Mutations in a minibinder against an enterococcal restriction endonuclease subunit S

The target is restriction endonuclease subunit S from Enterococcus, possibly a single domain of the protein. The binding site is largely helical, with aromatic and aliphatic side chains lying among lysines and glutamates, and extends onto a neighbouring strand and loop.

Target sequence: MFEEGKLKKKDLQESIIYKGDDNSYYEKSGDKQIHIDVPFDIPEHWKWVKLNYICHYIQRGKSPKYVEKSEIPIISQKCIQWSGFDLSPARFLDPKYFSSYDNIRLVRHNDLLWCSTGKGTVGRIGIFTDDDRGIYSNIVADSHVTVIRQFDEINSNFTLEYLSSPEIQMNMDDLTTGSTKQQELSLSTVTNILLPICGRSEQDKIISKITQFERYIYQIQIIV

Starting binder, 64 residues: MKELKKLIEKLSKNPEFLFVVRKIKGYIREYLDDLDDEEKEIKYDAIFEAVKKFLKDDGLLDDD

Co-folded model of the target and the binder:
Amino acid sequence: MFEEGKLKKKDLQESIIYKGDDNSYYEKSGDKQIHIDVPFDIPEHWKWVKLNYICHYIQRGKSPKYVEKSEIPIISQKCIQWSGFDLSPARFLDPKYFSSYDNIRLVRHNDLLWCSTGKGTVGRIGIFTDDDRGIYSNIVADSHVTVIRQFDEINSNFTLEYLSSPEIQMNMDDLTTGSTKQQELSLSTVTNILLPICGRSEQDKIISKITQFERYIYQIQIIV
Amino acid sequence: MKELKKLIEKLSKNPEFLFVVRKIKGYIREYLDDLDDEEKEIKYDAIFEAVKKFLKDDGLLDDD
């Protein structure tokens, strides 16, 4: 649903997460309150929020009809690497099926792209930017990738850093379902993930600090 | 090790370093849990030096 300007009243009221007098966290939905576990303590002026409540759009891509070449690349999990986003392994959408793709499905600058299936693959996350676009005006994702598009008040690199963090990645087995090699990170799990959110200016400072630090930590990886 | 833990604790008091702290802890776990003692010491020293350089550039540690 696009911006859900038709969000049901229930949806607008549901996700109030607060710290109770007993120092535990609760989610209030109408008259009901349920206890929730949070990953760690955050400053008093920060909030735990569900990913869905800071996004315009969260959805799995579609199973596409492929052709060898066209003007419409299809992002697959192969494009989403810890080394960075890479469009070069993308296959292409048959243009006669392009009309079935609503505009909201077109990948946009600052979209997060989360690998959602497959043991050894699930959990990889990347960010798409206009630098990745090359010559292509229209890019879509396949059904194994969840596209996450946040409000402008949220720095996408902030969310990328959190979702890439050990709190999420080392617990991926707990976040996924399925047996054997068919792990899946469901849309429901993604939309309900708790993020520790502060104001945009503070998010930007936090990202600046980790970016500076990564210059030094990269040297450690080289030594290793 | 004791000195690196002190630096991590100092960083943890300031939420601007949230992801820095989480990254350092992740590297300690990732790089060190499966290593023998000699390799652990080398990796700890490398992490410690990186953290020190970062803190000096940020102004939280003296250049002396």

The binder's second helix lies against target residues including Phe40, Trp46, Tyr162, Ile210 and Phe213, while its third helix meets Phe213, Tyr216 and Ile220. All structures here are predicted, and every binding outcome is computed from them rather than measured. Each mutant is made from, and compared with, the working design, meaning the best binder up to that point. Mutations always refer to the binder.

1. The mutant carrying L18V and R29I is predicted to bind much more weakly than the starting design. Both positions are in the second helix, where Leu18 rests against target Phe40 and Trp46, and Arg29 against target Met170. The mutant cannot be placed on the target with confidence, so its contacts are unknown. Shorter side chains may fail to reach these partners, but the two effects cannot be separated, and neither mutation is kept.

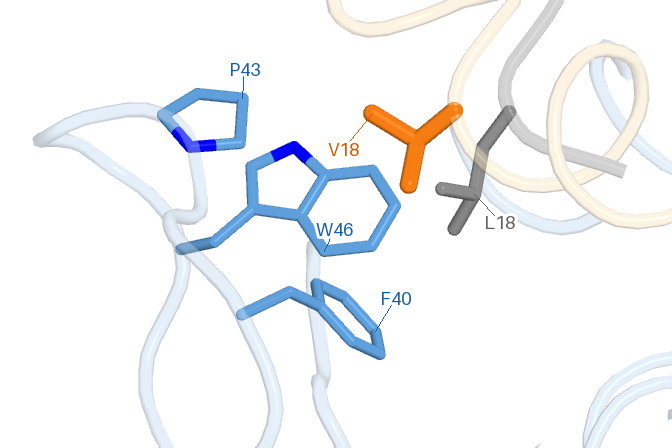
L18V near target Phe40, Pro43 and Trp46, with the old side chain in gray, the new one in orange and target residues in blue, as in the other close-ups. Here and below, any dashes link polar atoms that lie close in one sampled model; some don't hold up in repeat predictions, and the text doesn't count them.

2. With F54W and D57S in the third helix, predicted binding is weaker. Trp54 keeps the contacts of Phe54 with target Gln212, Phe213 and Tyr216 and adds Lys209, while Ser57 hydrogen-bonds to target Tyr216 as Asp57 does. Further away, binder Phe19 exchanges target Glu161 and Ile207 for Trp46 and Pro196, and binder Pro15 loses Trp46. The larger ring may shift how the binder sits, although the serine could also contribute. The starting design is retained.

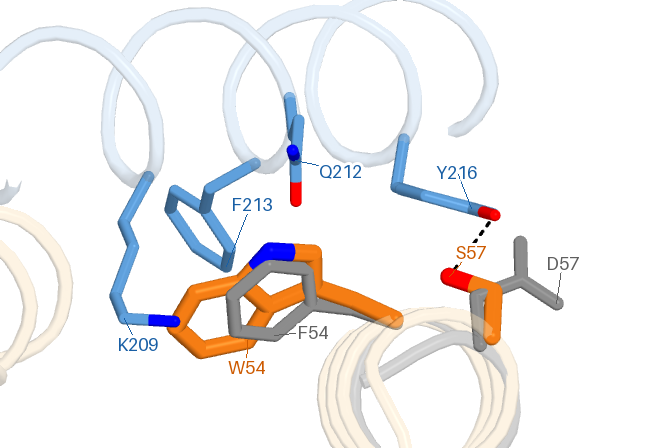
F54W and D57S with target Lys209, Gln212, Phe213 and Tyr216.

3. F54H on its own underperforms in silico by a wide margin. No reliable bound arrangement emerges to replace the packing of Phe54 against target Gln212, Phe213 and Tyr216. Histidine is also aromatic, but it is smaller and more polar, which suggests that this patch needs a hydrophobic ring of suitable size. Phe54 stays.

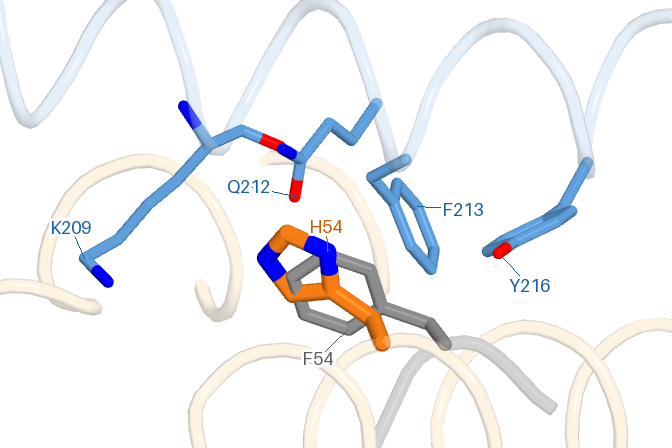
F54H with target Lys209, Gln212, Phe213 and Tyr216.

4. The L18I mutant is predicted to bind more tightly. Ile18 preserves the contacts of leucine with target Phe40 and Trp46 and also reaches Ile206. Along the same helix, binder Val20, Lys23 and Tyr27 lose packing with target Lys209, Phe213 and Gln221, respectively. Isoleucine has the same volume as leucine but branches nearer the backbone, so the gain probably reflects a better-shaped fit to this hydrophobic patch. This mutant becomes the working design.

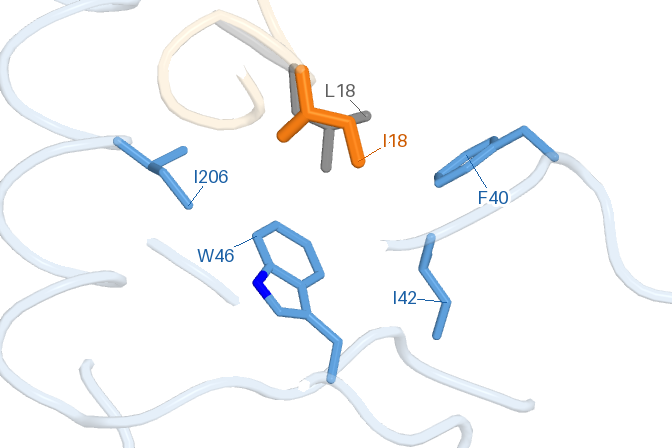
L18I with target Phe40, Ile42, Trp46 and Ile206.

5. Combining F19M with D58Q makes predicted binding much weaker. Phe19, in the second helix, nestles among target Phe158, Glu161, Tyr162, Ile206, Ile207 and Ile210. Met19 no longer meets Glu161 or Ile207, and its neighbour Ile18 loses Ile206. In the third helix, Gln58 replaces the Asp58 salt bridge to target Lys209 with hydrogen bonds to Lys209 and Gln212. A slender methionine plausibly fills the pocket less well than a ring, but this mutant alone cannot assign the loss. Neither mutation is carried forward.

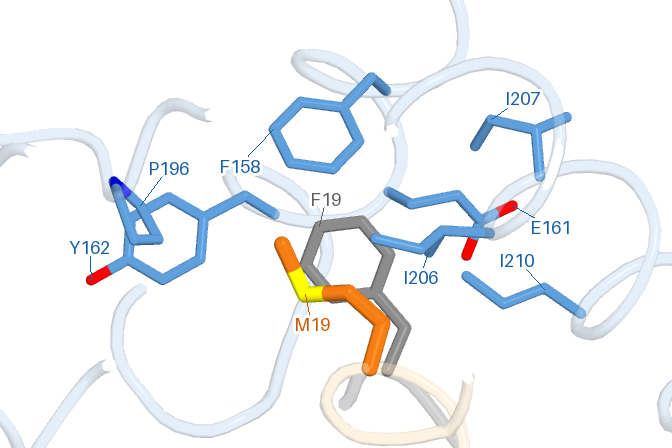
F19M with target Phe158, Glu161, Tyr162, Pro196, Ile206, Ile207 and Ile210.

6. The pair F17W and K43A markedly underperforms the working design in silico. In the loop before the second helix, Trp17 lies against target Lys209 as Phe17 does. In the third helix, Ala43 gives up the faint contact of Lys43 with target Val224. Binder Glu16 gains salt bridges to target Lys205 and Lys209, but binder Ile18, Phe19 and Val51 lose target Ile206, Ile207 and Phe213, respectively. The new charge pairs apparently do not make up for looser hydrophobic packing. Either mutation could be responsible, and both are dropped.

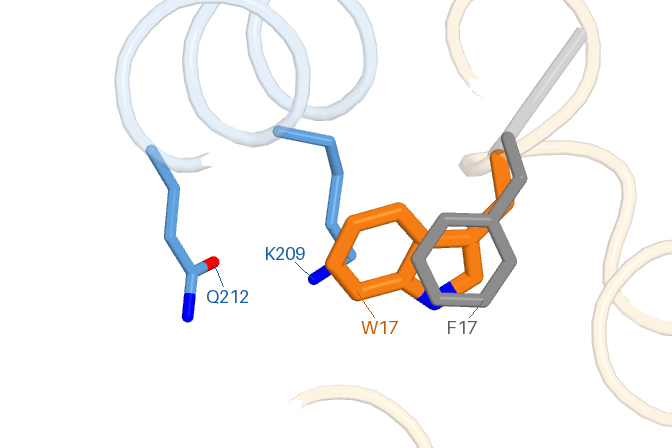
F17W with target Lys209 and Gln212.

7. F17Y alone leaves predicted binding essentially unchanged. Tyr17 leans on target Lys209 just as phenylalanine does, and the added hydroxyl makes no evident hydrogen bond to the target. Binder Lys23 and Asp58 pick up packing with target Phe213 and Lys209, respectively, with no clear benefit. Either ring seems able to cover the lysine's aliphatic stem, and the working design keeps Phe17.

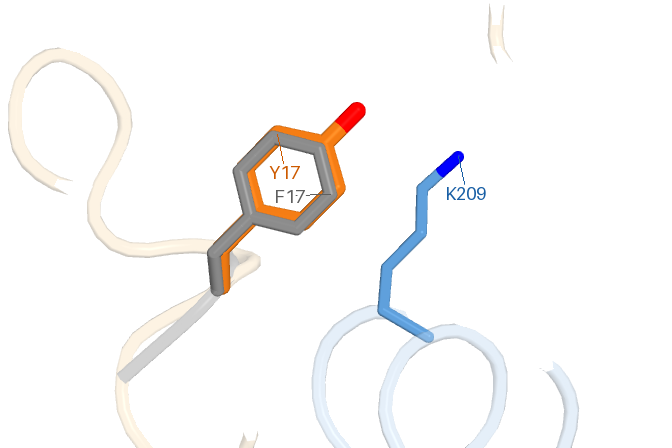
F17Y with target Lys209.

8. A mutant with I47G and F54I, both in the third helix, is predicted to bind far more weakly. In the working design, Ile47 only grazes target Ile220, while Phe54 sits against target Gln212, Phe213 and Tyr216. The prediction settles on no dependable complex for the mutant. Isoleucine lacks the flat face of the ring, and glycine both removes a side chain and tends to destabilise helices, so either could do the damage. The mutant is set aside.

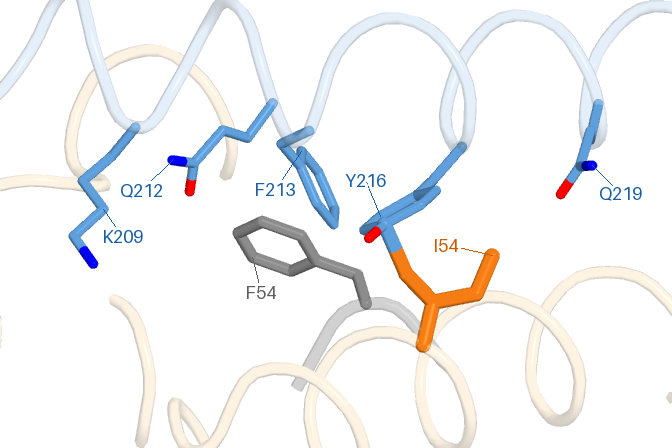
F54I with target Lys209, Gln212, Phe213, Tyr216 and Gln219.

9. F17Y together with D58Q outperforms the working design in silico. Tyr17 maintains the contact with target Lys209, and Gln58 trades the aspartate's salt bridge for hydrogen bonds to both Lys209 and Gln212. Binder Lys23 packs against target Phe213, as it does with F17Y alone. Because F17Y alone is neutral, the gain points to D58Q, at least in the presence of Tyr17. The longer amide can donate and accept hydrogen bonds, which may suit this lysine and glutamine pair. The result also makes F19M the likelier cause of the loss in mutant 5. Both mutations join L18I in the working design.

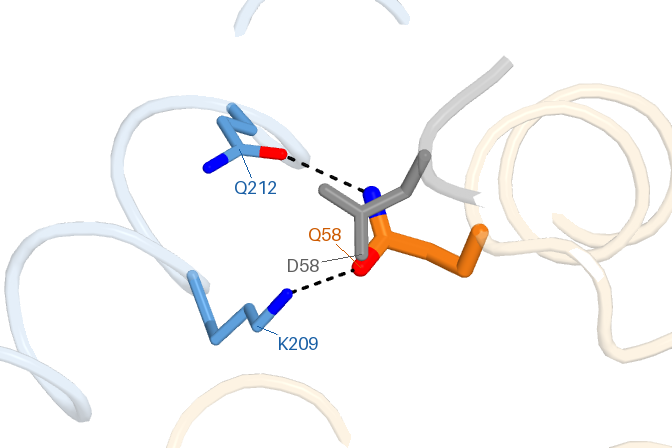
D58Q with target Lys209 and Gln212.

10. With E16L and E30K, predicted binding stays about the same. Leu16, in the loop, touches target Lys205 as Glu16 does, and position 30 in the second helix only brushes target Met170 whether it holds glutamate or lysine. Neither glutamate forms a salt bridge to the target in the working design, which may explain why changing their charges matters little. Neither mutation is adopted.

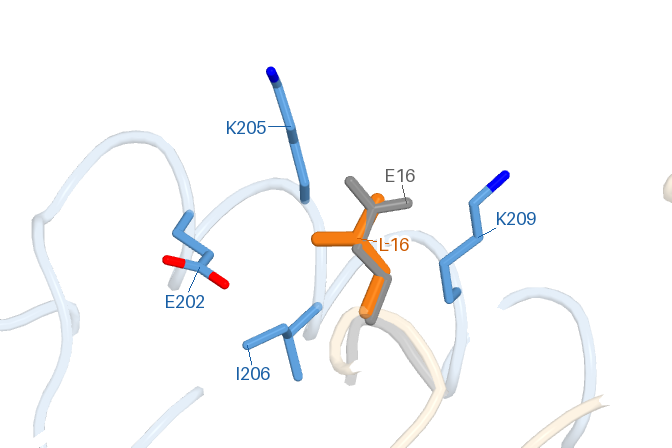
E16L with target Glu202, Lys205, Ile206 and Lys209.

11. Predicted binding is far weaker for Y27Q with F54V. In the second helix, Tyr27 rests on target Ile217, whereas Gln27 has no lasting contact with the target. Val54 retains target Tyr216 but loses Gln212 and Phe213. Binder Lys23, Lys43 and Ile47 also come away from target Phe213, Val224 and Ile220, respectively, although binder Glu16 gains a salt bridge to Lys209. Removing both rings appears to loosen the hold along this target helix, with the share of each unknown. The working design stands.

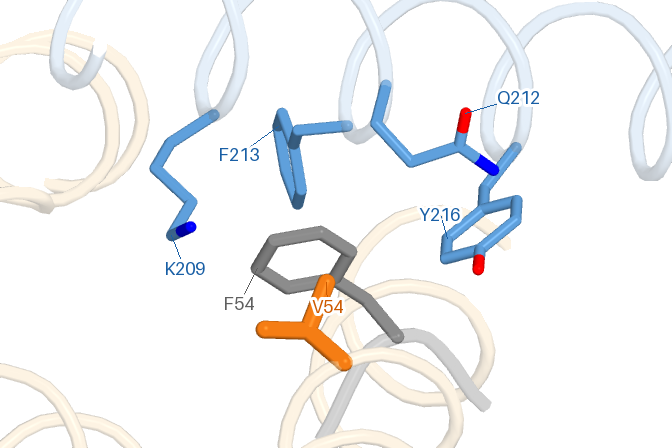
F54V with target Lys209, Gln212, Phe213 and Tyr216.

12. The D36T mutant performs on a par with the working design in silico. Position 36 lies in the loop between the second and third helices, and neither aspartate nor threonine there makes a sustained contact with the target. A neutral result fits this location, and Asp36 is kept.

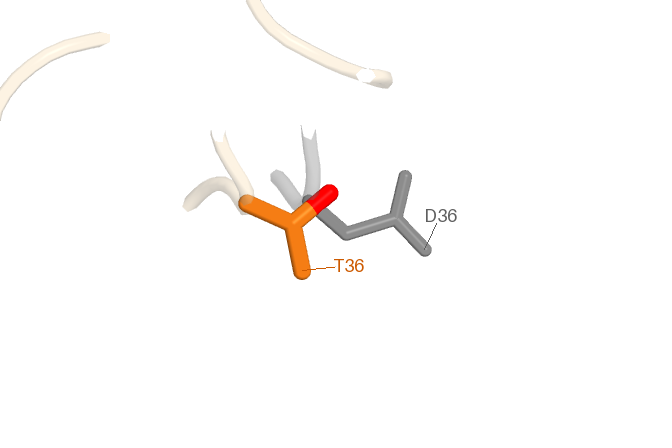
D36T, with no target residue near enough to be drawn.

13. R22M is predicted to bind about as tightly as the working design. Arg22, in the second helix, packs against target Phe40 and Glu167 and forms a salt bridge with the latter. Met22 keeps Phe40, loses Glu167 and gains Tyr162. The new hydrophobic contact may offset the lost charge pair, or the salt bridge may contribute little to begin with. Arg22 remains.

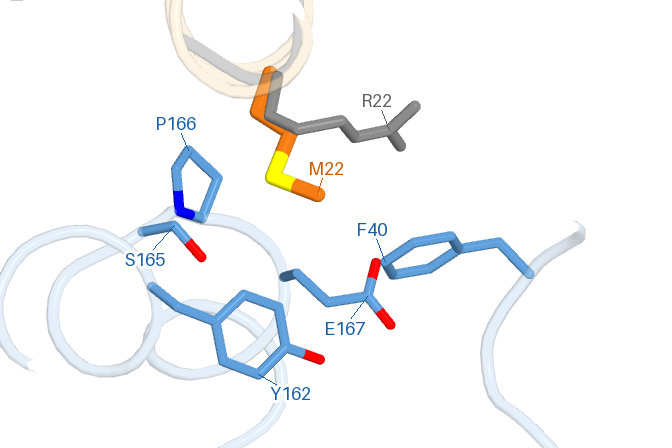
R22M with target Phe40, Tyr162, Ser165, Pro166 and Glu167.

14. I47V makes no appreciable difference to predicted binding. Val47, in the third helix, still reaches target Ile220, so the extra carbon of isoleucine seems dispensable at this end of the interface. The working design keeps Ile47.

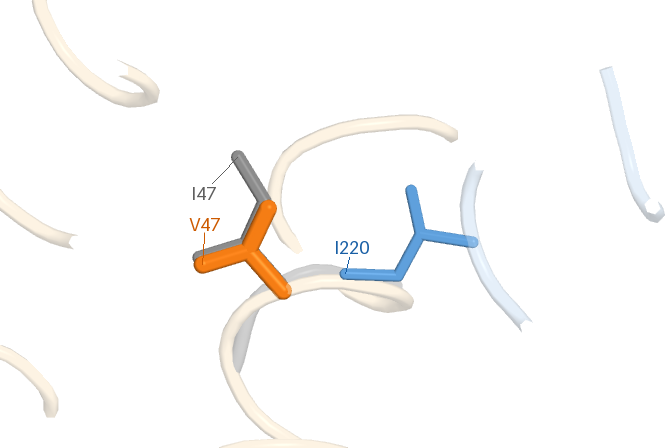
I47V with target Ile220.

15. For E16L alone, predicted binding is comparable to that of the working design. Leucine and glutamate both lie against target Lys205, in agreement with mutant 10. The contact probably depends more on the carbon portion of the side chain than on its charge. The mutation is not kept.

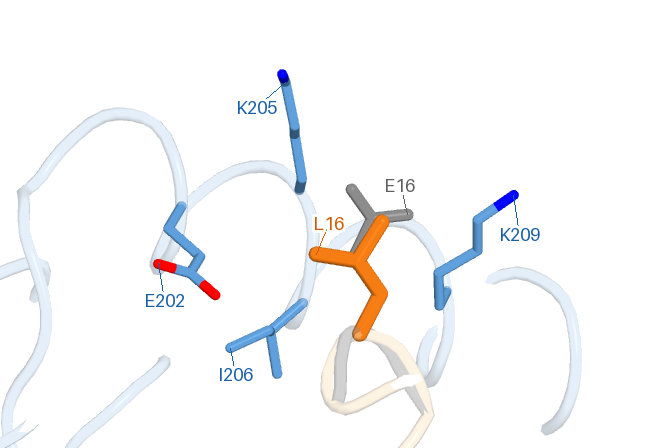
E16L with target Glu202, Lys205, Ile206 and Lys209.

The best design overall is mutant 9, which differs from the start by F17Y, L18I and D58Q. It is predicted to bind much more tightly than the starting design, and its interface is modelled with confidence.

Final binder: MKELKKLIEKLSKNPEYIFVVRKIKGYIREYLDDLDDEEKEIKYDAIFEAVKKFLKDQGLLDDD

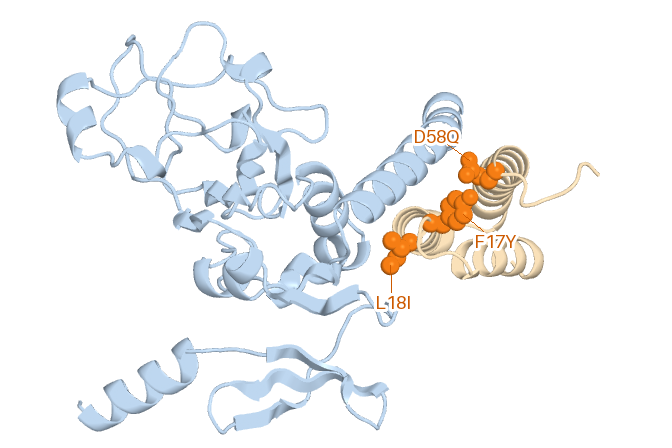
The whole final complex, with the target in pale blue, the binder in pale orange and the side chains that differ from the start as orange spheres.

Against this target, the predictions favor hydrophobic side chains of well-matched shape on both contacting helices. Binder Ile18 links target Phe40, Trp46 and Ile206, and Phe19 fills the adjacent pocket formed by Phe158, Tyr162, Ile206, Ile207 and Ile210. Binder Phe54 lies against target Phe213 and Tyr216, and every mutant that replaces it is predicted to bind more weakly, although only histidine is tested alone. Binder Val20, Ile24 and Val51 also surround target Phe213, while Tyr27 covers Ile217.

At the polar rim, the predictions favor glutamine at binder position 58, bridging target Lys209 and Gln212, alongside tyrosine at 17. In the final model, binder Lys23 also pairs with target Glu161 and Glu214, and Asp57 hydrogen-bonds to Tyr216, although neither is mutated alone. Binder positions 16, 22, 30, 36 and 47 tolerate the leucine, methionine, lysine, threonine and valine tried there, respectively. The predictions argue against replacing Phe54 or, less directly, Phe19, and against accepting new salt bridges at the cost of hydrophobic packing. Val18, Ile29, Trp17, Ala43, Gly47, Gln27 and Ser57 also merit caution in the binder, although each appears only in a double mutant.